Designing a nanobody against a Burkholderiales hemin receptor

The target is a hemin receptor from Burkholderiales, possibly a single domain of it: MDQQTITLVQDSWAKVIPIAPAAGALFYANLFEADPSLKALFKGDMTQQASKLMQMINAAVAKLDDLDSLVPVLQQLGQRHSTYGVQPAHYDTVGAALLKTIEQGLGPAFTPATKEAWASVYGLIASVMMAETNAKA

The starting nanobody, numbered sequentially rather than by an antibody scheme: QVQLQESGGGLVQAGGSLRLSCAASGTIFSVTINGWYRQAPGKQREWVAGIFSTGKIVYADFVKGRFTISRDNAKNTVFLQMNSLKPEDTAVYYCNRIVFGEDGAAYPWGKGTQVTVSS

A model of the two together, with the target as the first chain:
Amino acid sequence: MDQQTITLVQDSWAKVIPIAPAAGALFYANLFEADPSLKALFKGDMTQQASKLMQMINAAVAKLDDLDSLVPVLQQLGQRHSTYGVQPAHYDTVGAALLKTIEQGLGPAFTPATKEAWASVYGLIASVMMAETNAKA
Amino acid sequence: QVQLQESGGGLVQAGGSLRLSCAASGTIFSVTINGWYRQAPGKQREWVAGIFSTGKIVYADFVKGRFTISRDNAKNTVFLQMNSLKPEDTAVYYCNRIVFGEDGAAYPWGKGTQVTVSS
Repeated sequence: MDQQTITLVQDSWAKVIPIAPAAGALFYANLFEADPSLKALFKGDMTQQASKLMQMINAAVAKLDDLDSLVPVLQQLGQRHSTYGVQPAHYDTVGAALLKTIEQGLGPAFTPATKEAWASVYGLIASVMMAETNAKA
Repeated sequence: QVQLQESGGGLVQAGGSLRLSCAASGTIFSVTINGWYRQAPGKQREWVAGIFSTGKIVYADFVKGRFTISRDNAKNTVFLQMNSLKPEDTAVYYCNRIVFGEDGAAYPWGKGTQVTVSS
């Protein structure tokens, strides 16, 4: 992953951090608008799940320049989502919802270059998480 | 440095309603998000509701349709209408603004407004 991509994601995420609880709520709103059936996978306290999601994104973003540290975190996350019945197609929907959320949170600062950087980072994240799921087949 | 002033709190019986106001002095209403937060004794401050500059509104899960955030750009004021209040809603309520592009800086928290819900 090139340094420009890492910098774009890390700099833009720093702007989202002060609104992390609102951004988490927005993400789940966008996700469930896109696919209401996913709501069944996220039963329970959505405030706690939103907080955990923001913490996980923050940890992953902090480690973008250290893939050896990042991959085990993502593999563990993929195992947990597979246990909850998350399917490969859901990762595409999740990615679209995440990008929309960051766009809404950044407004004019969400440049095309920032969008491409987040799409690249999410693509890596999803591929690692899905590889763990497929390994069980 | 802009200061935010919360008002409209008070003592209310369970099931009652309050309307909180958040006025900003001298600042035009041009922010990424306006938020309401609350802090109960011995607990961490928690997010309650937000309204983005785009008009998109989001709520914490515990709100369950009981609260409504709104804004009046002409008065530079944000509101929180709180209905069906419960004793667990007892807290000091704070408003907050995030201005896009401020590097890790948040506006200073105000004094807040006390909401006390009796059983």

The structures here are computed, so every effect on binding is a prediction rather than a measurement.

1. Q: What is your verdict on F52T: a help, a hindrance, or neither for binding? A: A large hindrance, by prediction. In the starting design, F52 in the binder's CDR2 loop rests against target A22, L26 and G105, all in helices. With threonine there, the complex cannot be modelled with confidence, so the new contacts are unknown. A small polar side chain probably cannot cover this nonpolar patch as the ring does. The starting design remains the incumbent, the best design so far.

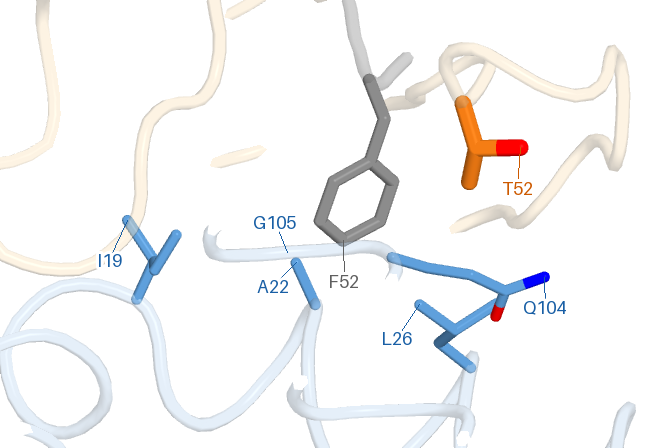
F52T beside target I19, A22, L26, Q104 and G105, with the old side chain gray, the new one orange and the target's residues blue. Throughout, dashed lines are the polar contacts of just the one model drawn; the text counts only contacts that most of the models share.

2. Q: If we introduce I98Y/F100I, should we expect the binder to improve? A: Yes, improvement is expected. In CDR3, binder I98 touches only target I19. Tyrosine keeps that contact, adds target P18 and forms a hydrogen bond to the backbone of target K15. At binder position 100, isoleucine meets target K15 and L106 just as phenylalanine does. The added contacts make tyrosine the likelier source of the gain, but this round does not separate the two changes. Both are carried forward.

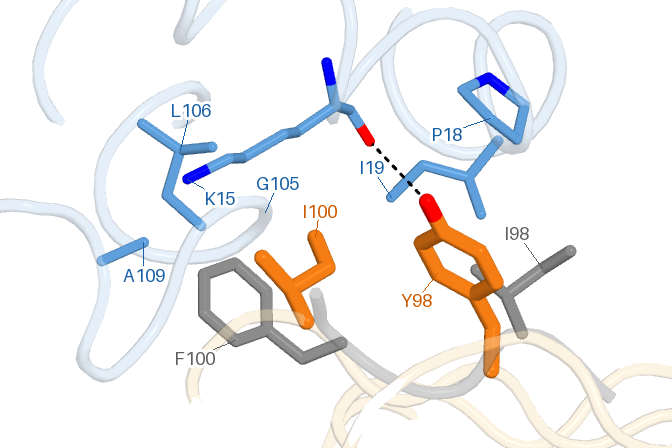
I98Y/F100I with target K15, P18, I19, G105, L106 and A109.

3. Q: Suppose I introduce F52M/K56M. What happens to binding? A: Predicted binding drops sharply. In the incumbent's CDR2, F52 lies against target A22, L26 and Q104, while K56 leans on target L26 and forms a salt bridge with target E33. The variant has no reliable placement on the target. Methionine offers neither a flat ring nor a positive charge, and either loss could be responsible. Neither change is kept.

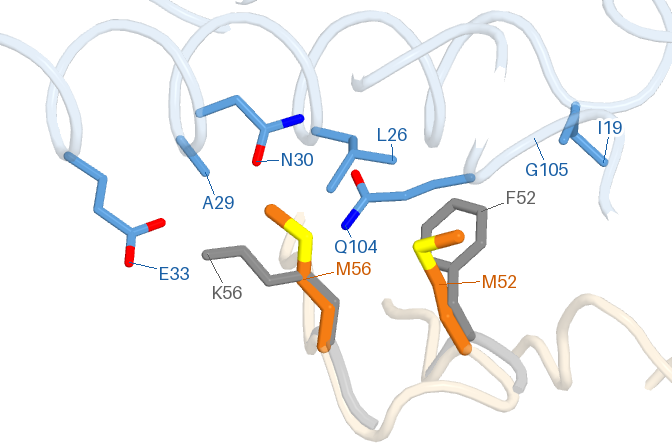
F52M/K56M laid onto the earlier design's pose, near target residues including I19, L26, E33 and Q104.

4. Q: Can you tell me whether I33V improves or worsens binding? A: Neither; it looks neutral in the prediction. Binder I33 in CDR1 touches target I19, and valine, one carbon smaller, does too. The extra carbon of isoleucine seems to contribute little. With no clear gain, the incumbent keeps I33.

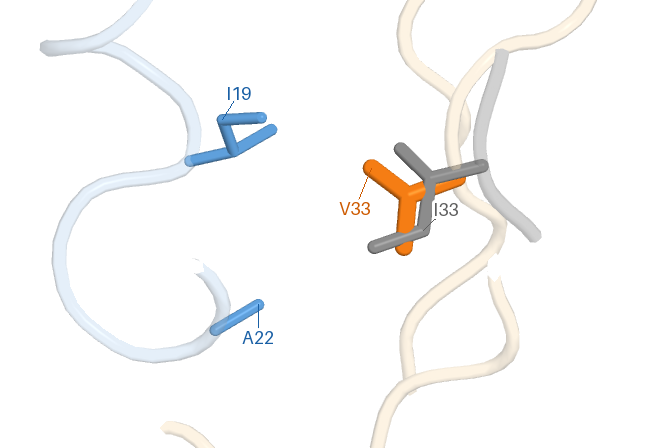
I33V beside target I19 and A22.

5. Q: Is the T32A/Y98W variant going to bind better or worse? A: Much worse, as modelled. Binder T32 in CDR1 touches target G105, and binder Y98 meets target P18 and I19 while hydrogen bonding to the K15 backbone. The variant's position is too uncertain for its contacts to be read. Tryptophan is bulkier than tyrosine and lacks its hydroxyl, which may spoil the fit, although shortening residue 32 could also contribute. The incumbent stands.

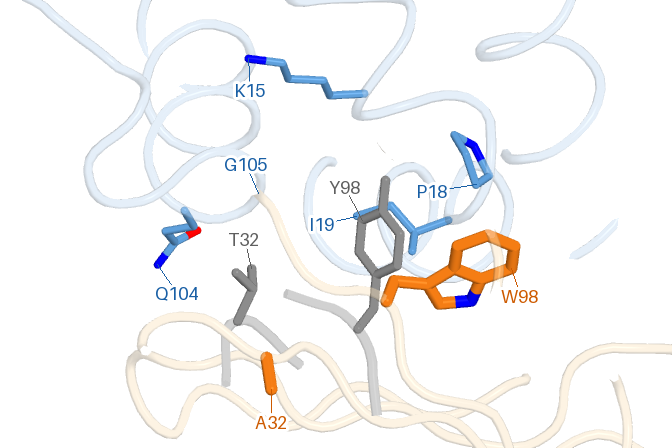
T32A/Y98W with target K15, P18, I19, Q104 and G105.

6. Q: How is binding affected by K56L/Y98I? A: Negatively, and the computed loss is large. Leucine at binder position 56 still touches target L26 but cannot form the salt bridge with E33. Isoleucine at binder position 98 still touches target P18 and I19 but gives up the hydrogen bond to K15. Nonpolar contact alone appears to be a poor substitute for at least one of these polar interactions. Both changes are dropped.

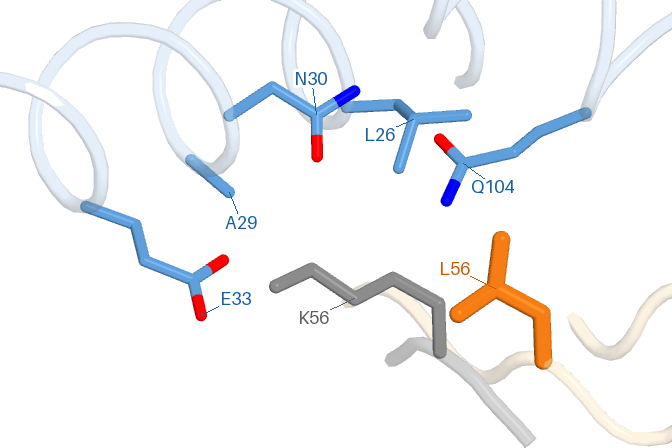
K56L beside target L26, A29, N30, E33 and Q104.

7. Q: Would you call I33L a help, a hindrance, or neither? A: A predicted help. Binder I33 reaches only target I19, whereas leucine reaches both I19 and A22. The two side chains are the same size, but leucine branches farther from the backbone. Since valine, which branches like isoleucine, looks neutral here, shape probably matters more than volume. L33 joins the incumbent.

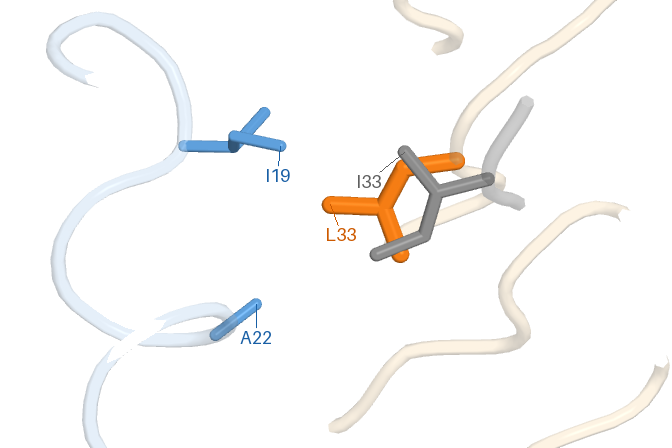
I33L beside target I19 and A22.

8. Q: If we introduce V58I/Y98W, should we expect an improvement? A: No, expect a steep decline. Binder V58 in CDR2 sits against target A22, A25 and L26, and the larger isoleucine loses A22. At binder position 98, tryptophan keeps tyrosine's contacts with target P18 and I19 but makes no hydrogen bond to K15. This again suggests that the bond matters, though a poorer fit at 58 may share the blame. The incumbent is unchanged.

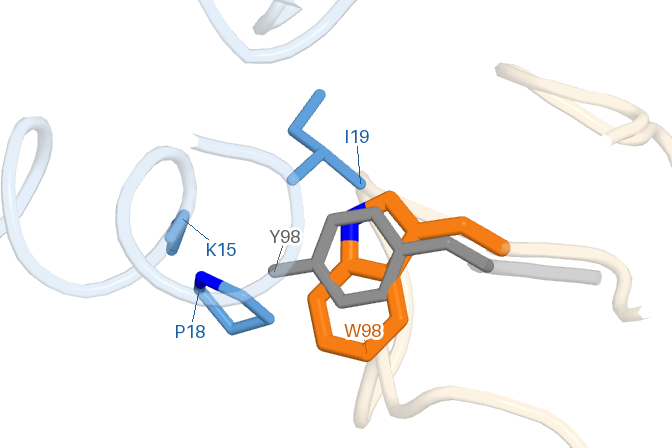
Y98W beside target K15, P18 and I19.

9. Q: Say I introduce T32Y. What happens to binding? A: Modelled binding decreases. In the incumbent, T32 only grazes target G105, and tyrosine finds no lasting contact at all. Over in CDR3, binder I100 also loses its contact with target K15. The large ring may shift the neighboring loops or the way the nanobody sits. T32 stays.

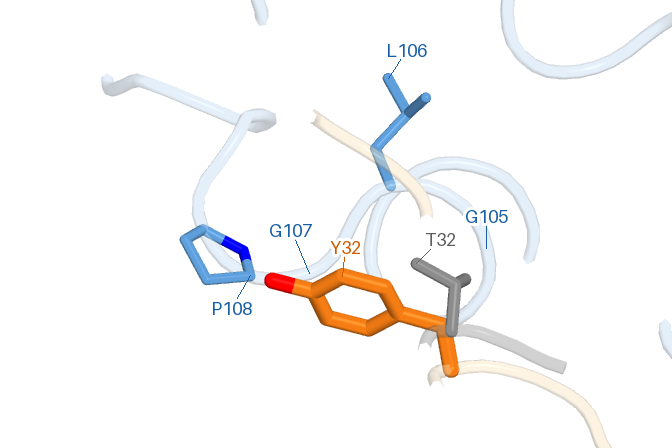
T32Y near target G105, L106, G107 and P108.

10. Q: Does S53R/T54D improve or worsen binding to the target? A: It improves predicted binding. Neither S53 nor T54 in the binder's CDR2 touches the target consistently. After the changes, R53 lies against P108 in a target loop, while D54 touches target Q104 and hydrogen bonds to it. Arginine's long side chain provides reach and aspartate is a good hydrogen bond acceptor, so the gain plausibly comes from a wider interface. Their separate shares are unknown, and both enter the incumbent.

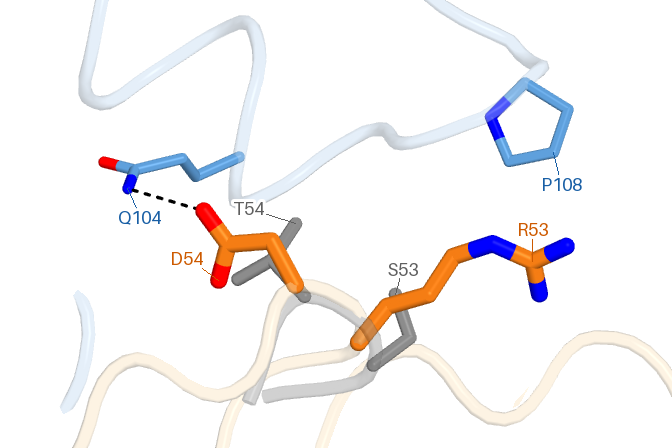
S53R/T54D with target Q104 and P108.

11. Q: Will the F52V/R53Y variant bind better or worse? A: Worse, according to the prediction. Binder F52 covers target A22 and L26, but valine reaches only L26, and binder V58 loses A22 as well. Tyrosine at binder position 53 keeps arginine's contact with target P108 and adds G107. Uncovering A22 is a likely cause, in keeping with F52T, although an effect of removing the arginine cannot be excluded. Neither change is kept.

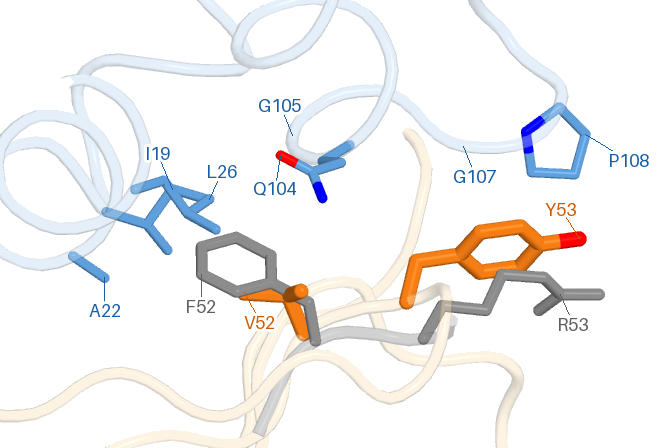
F52V/R53Y among target residues including A22, L26, G107 and P108.

12. Q: How does D54L/V58P affect binding? A: Very negatively, as computed. Binder D54 hydrogen bonds to target Q104, whereas leucine merely brushes it. Proline at binder position 58 keeps target A25 but loses valine's contacts with A22 and L26. Proline also lacks a backbone NH and may distort the strand it sits in. Either change could account for the decline, and the incumbent stands.

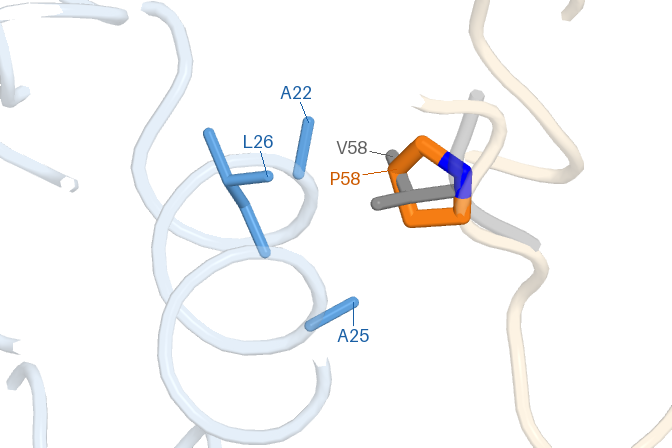
V58P beside target A22, A25 and L26.

13. Q: What is the verdict on F29S: a help, a hindrance, or neither? A: Neither, really, as far as the prediction goes. Binder position 29 is in CDR1, but neither phenylalanine nor serine stays in contact with the target. That probably explains why so different a side chain matters so little. The incumbent keeps F29.

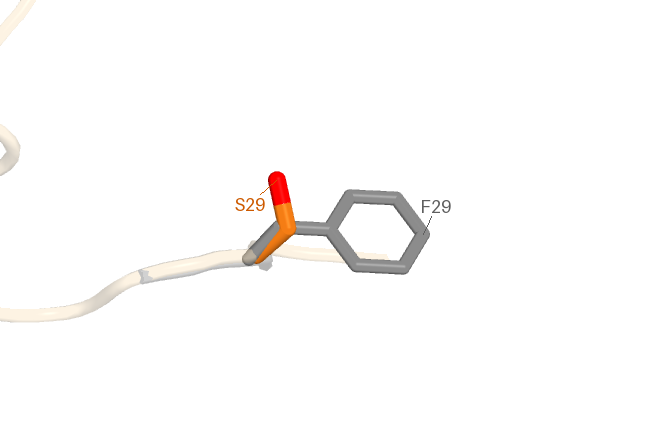
F29S, with no target residue close enough to be drawn.

14. Q: Should we expect the binder to improve with K56V/V58I? A: No, expect a decline. Valine at binder position 56 loses lysine's salt bridge with target E33 and only skims L26 and Q104. Isoleucine at binder position 58 keeps target A25 and L26 but loses A22, as in round 8. Both the charge at 56 and the compact shape at 58 may be missed. The changes are discarded.

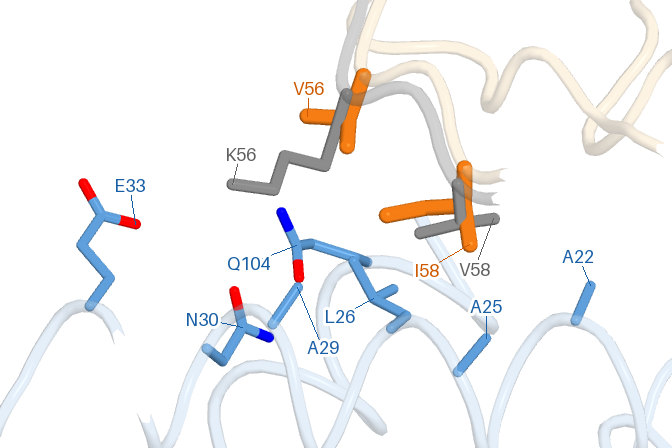
K56V/V58I near target residues including A22, A25, L26, E33 and Q104.

15. Q: Suppose I introduce Y98D/I100F. What happens to binding? A: Predicted binding falls greatly. Aspartate at binder position 98 retains only target I19, losing tyrosine's P18 contact and K15 hydrogen bond. It also puts a charge against a nonpolar side chain, which is usually costly. Phenylalanine at binder position 100 meets target P108 instead of isoleucine's partners, K15 and L106. Because F100 does reach those two in the starting design, the shift probably depends on the surrounding residues. The incumbent stays.

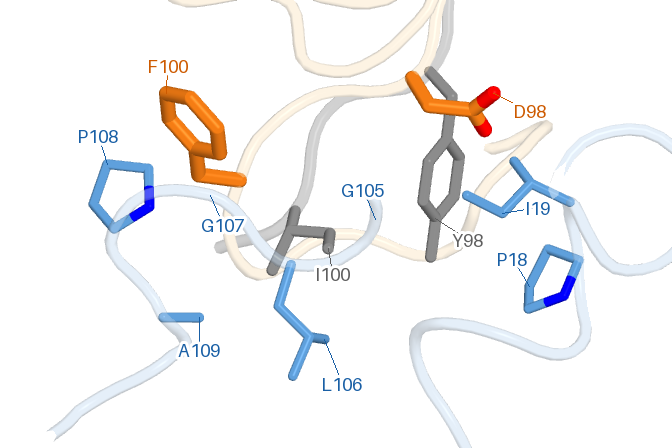
Y98D/I100F among target residues including P18, I19, L106 and P108.

The best design overall carries I33L/S53R/T54D/I98Y/F100I. Its interface is modelled with confidence, and it is predicted to bind far better than the starting nanobody.

Its sequence: QVQLQESGGGLVQAGGSLRLSCAASGTIFSVTLNGWYRQAPGKQREWVAGIFRDGKIVYADFVKGRFTISRDNAKNTVFLQMNSLKPEDTAVYYCNRYVIGEDGAAYPWGKGTQVTVSS

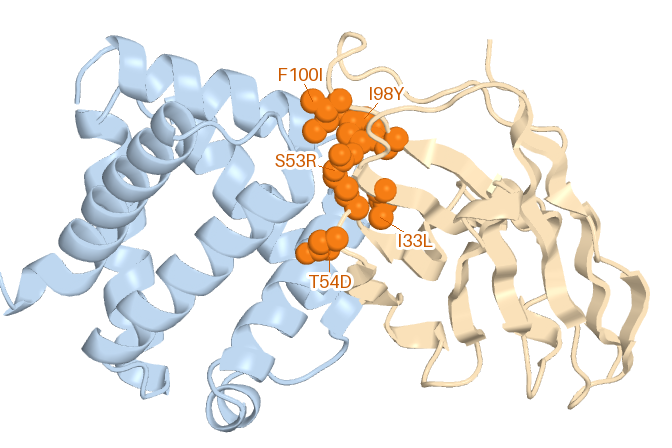
The whole final complex, with the target pale blue, the binder pale orange and the side chains that differ from the start as orange spheres.

What does this target want from a binder? The predictions favor well-fitted nonpolar side chains over target I19, A22, A25 and L26: phenylalanine at binder position 52, leucine at 33 and valine at 58. Single changes support the first two, while V58 is tested only in pairs. Binder framework residue W47 also covers target P21, A22 and A25, and binder D61 hydrogen bonds with target M46 and T47 despite the like charge of nearby D45. Neither is varied, so the best side chains there are unknown.

Around that patch, the predictions favor specific polar partners: binder Y98 for the backbone of target K15, binder K56 for target E33, and binder D54 for target Q104. Binder R53 adds contact with target P108, and binder I100 covers target K15 and L106. All five preferences are inferred from paired changes.

The predictions argue against removing the ring at 52 or putting a bulky ring at 32. With the same caution about pairs, they also disfavor replacing Y98, trading K56 or D54 for a nonpolar side chain, and placing isoleucine or proline at 58.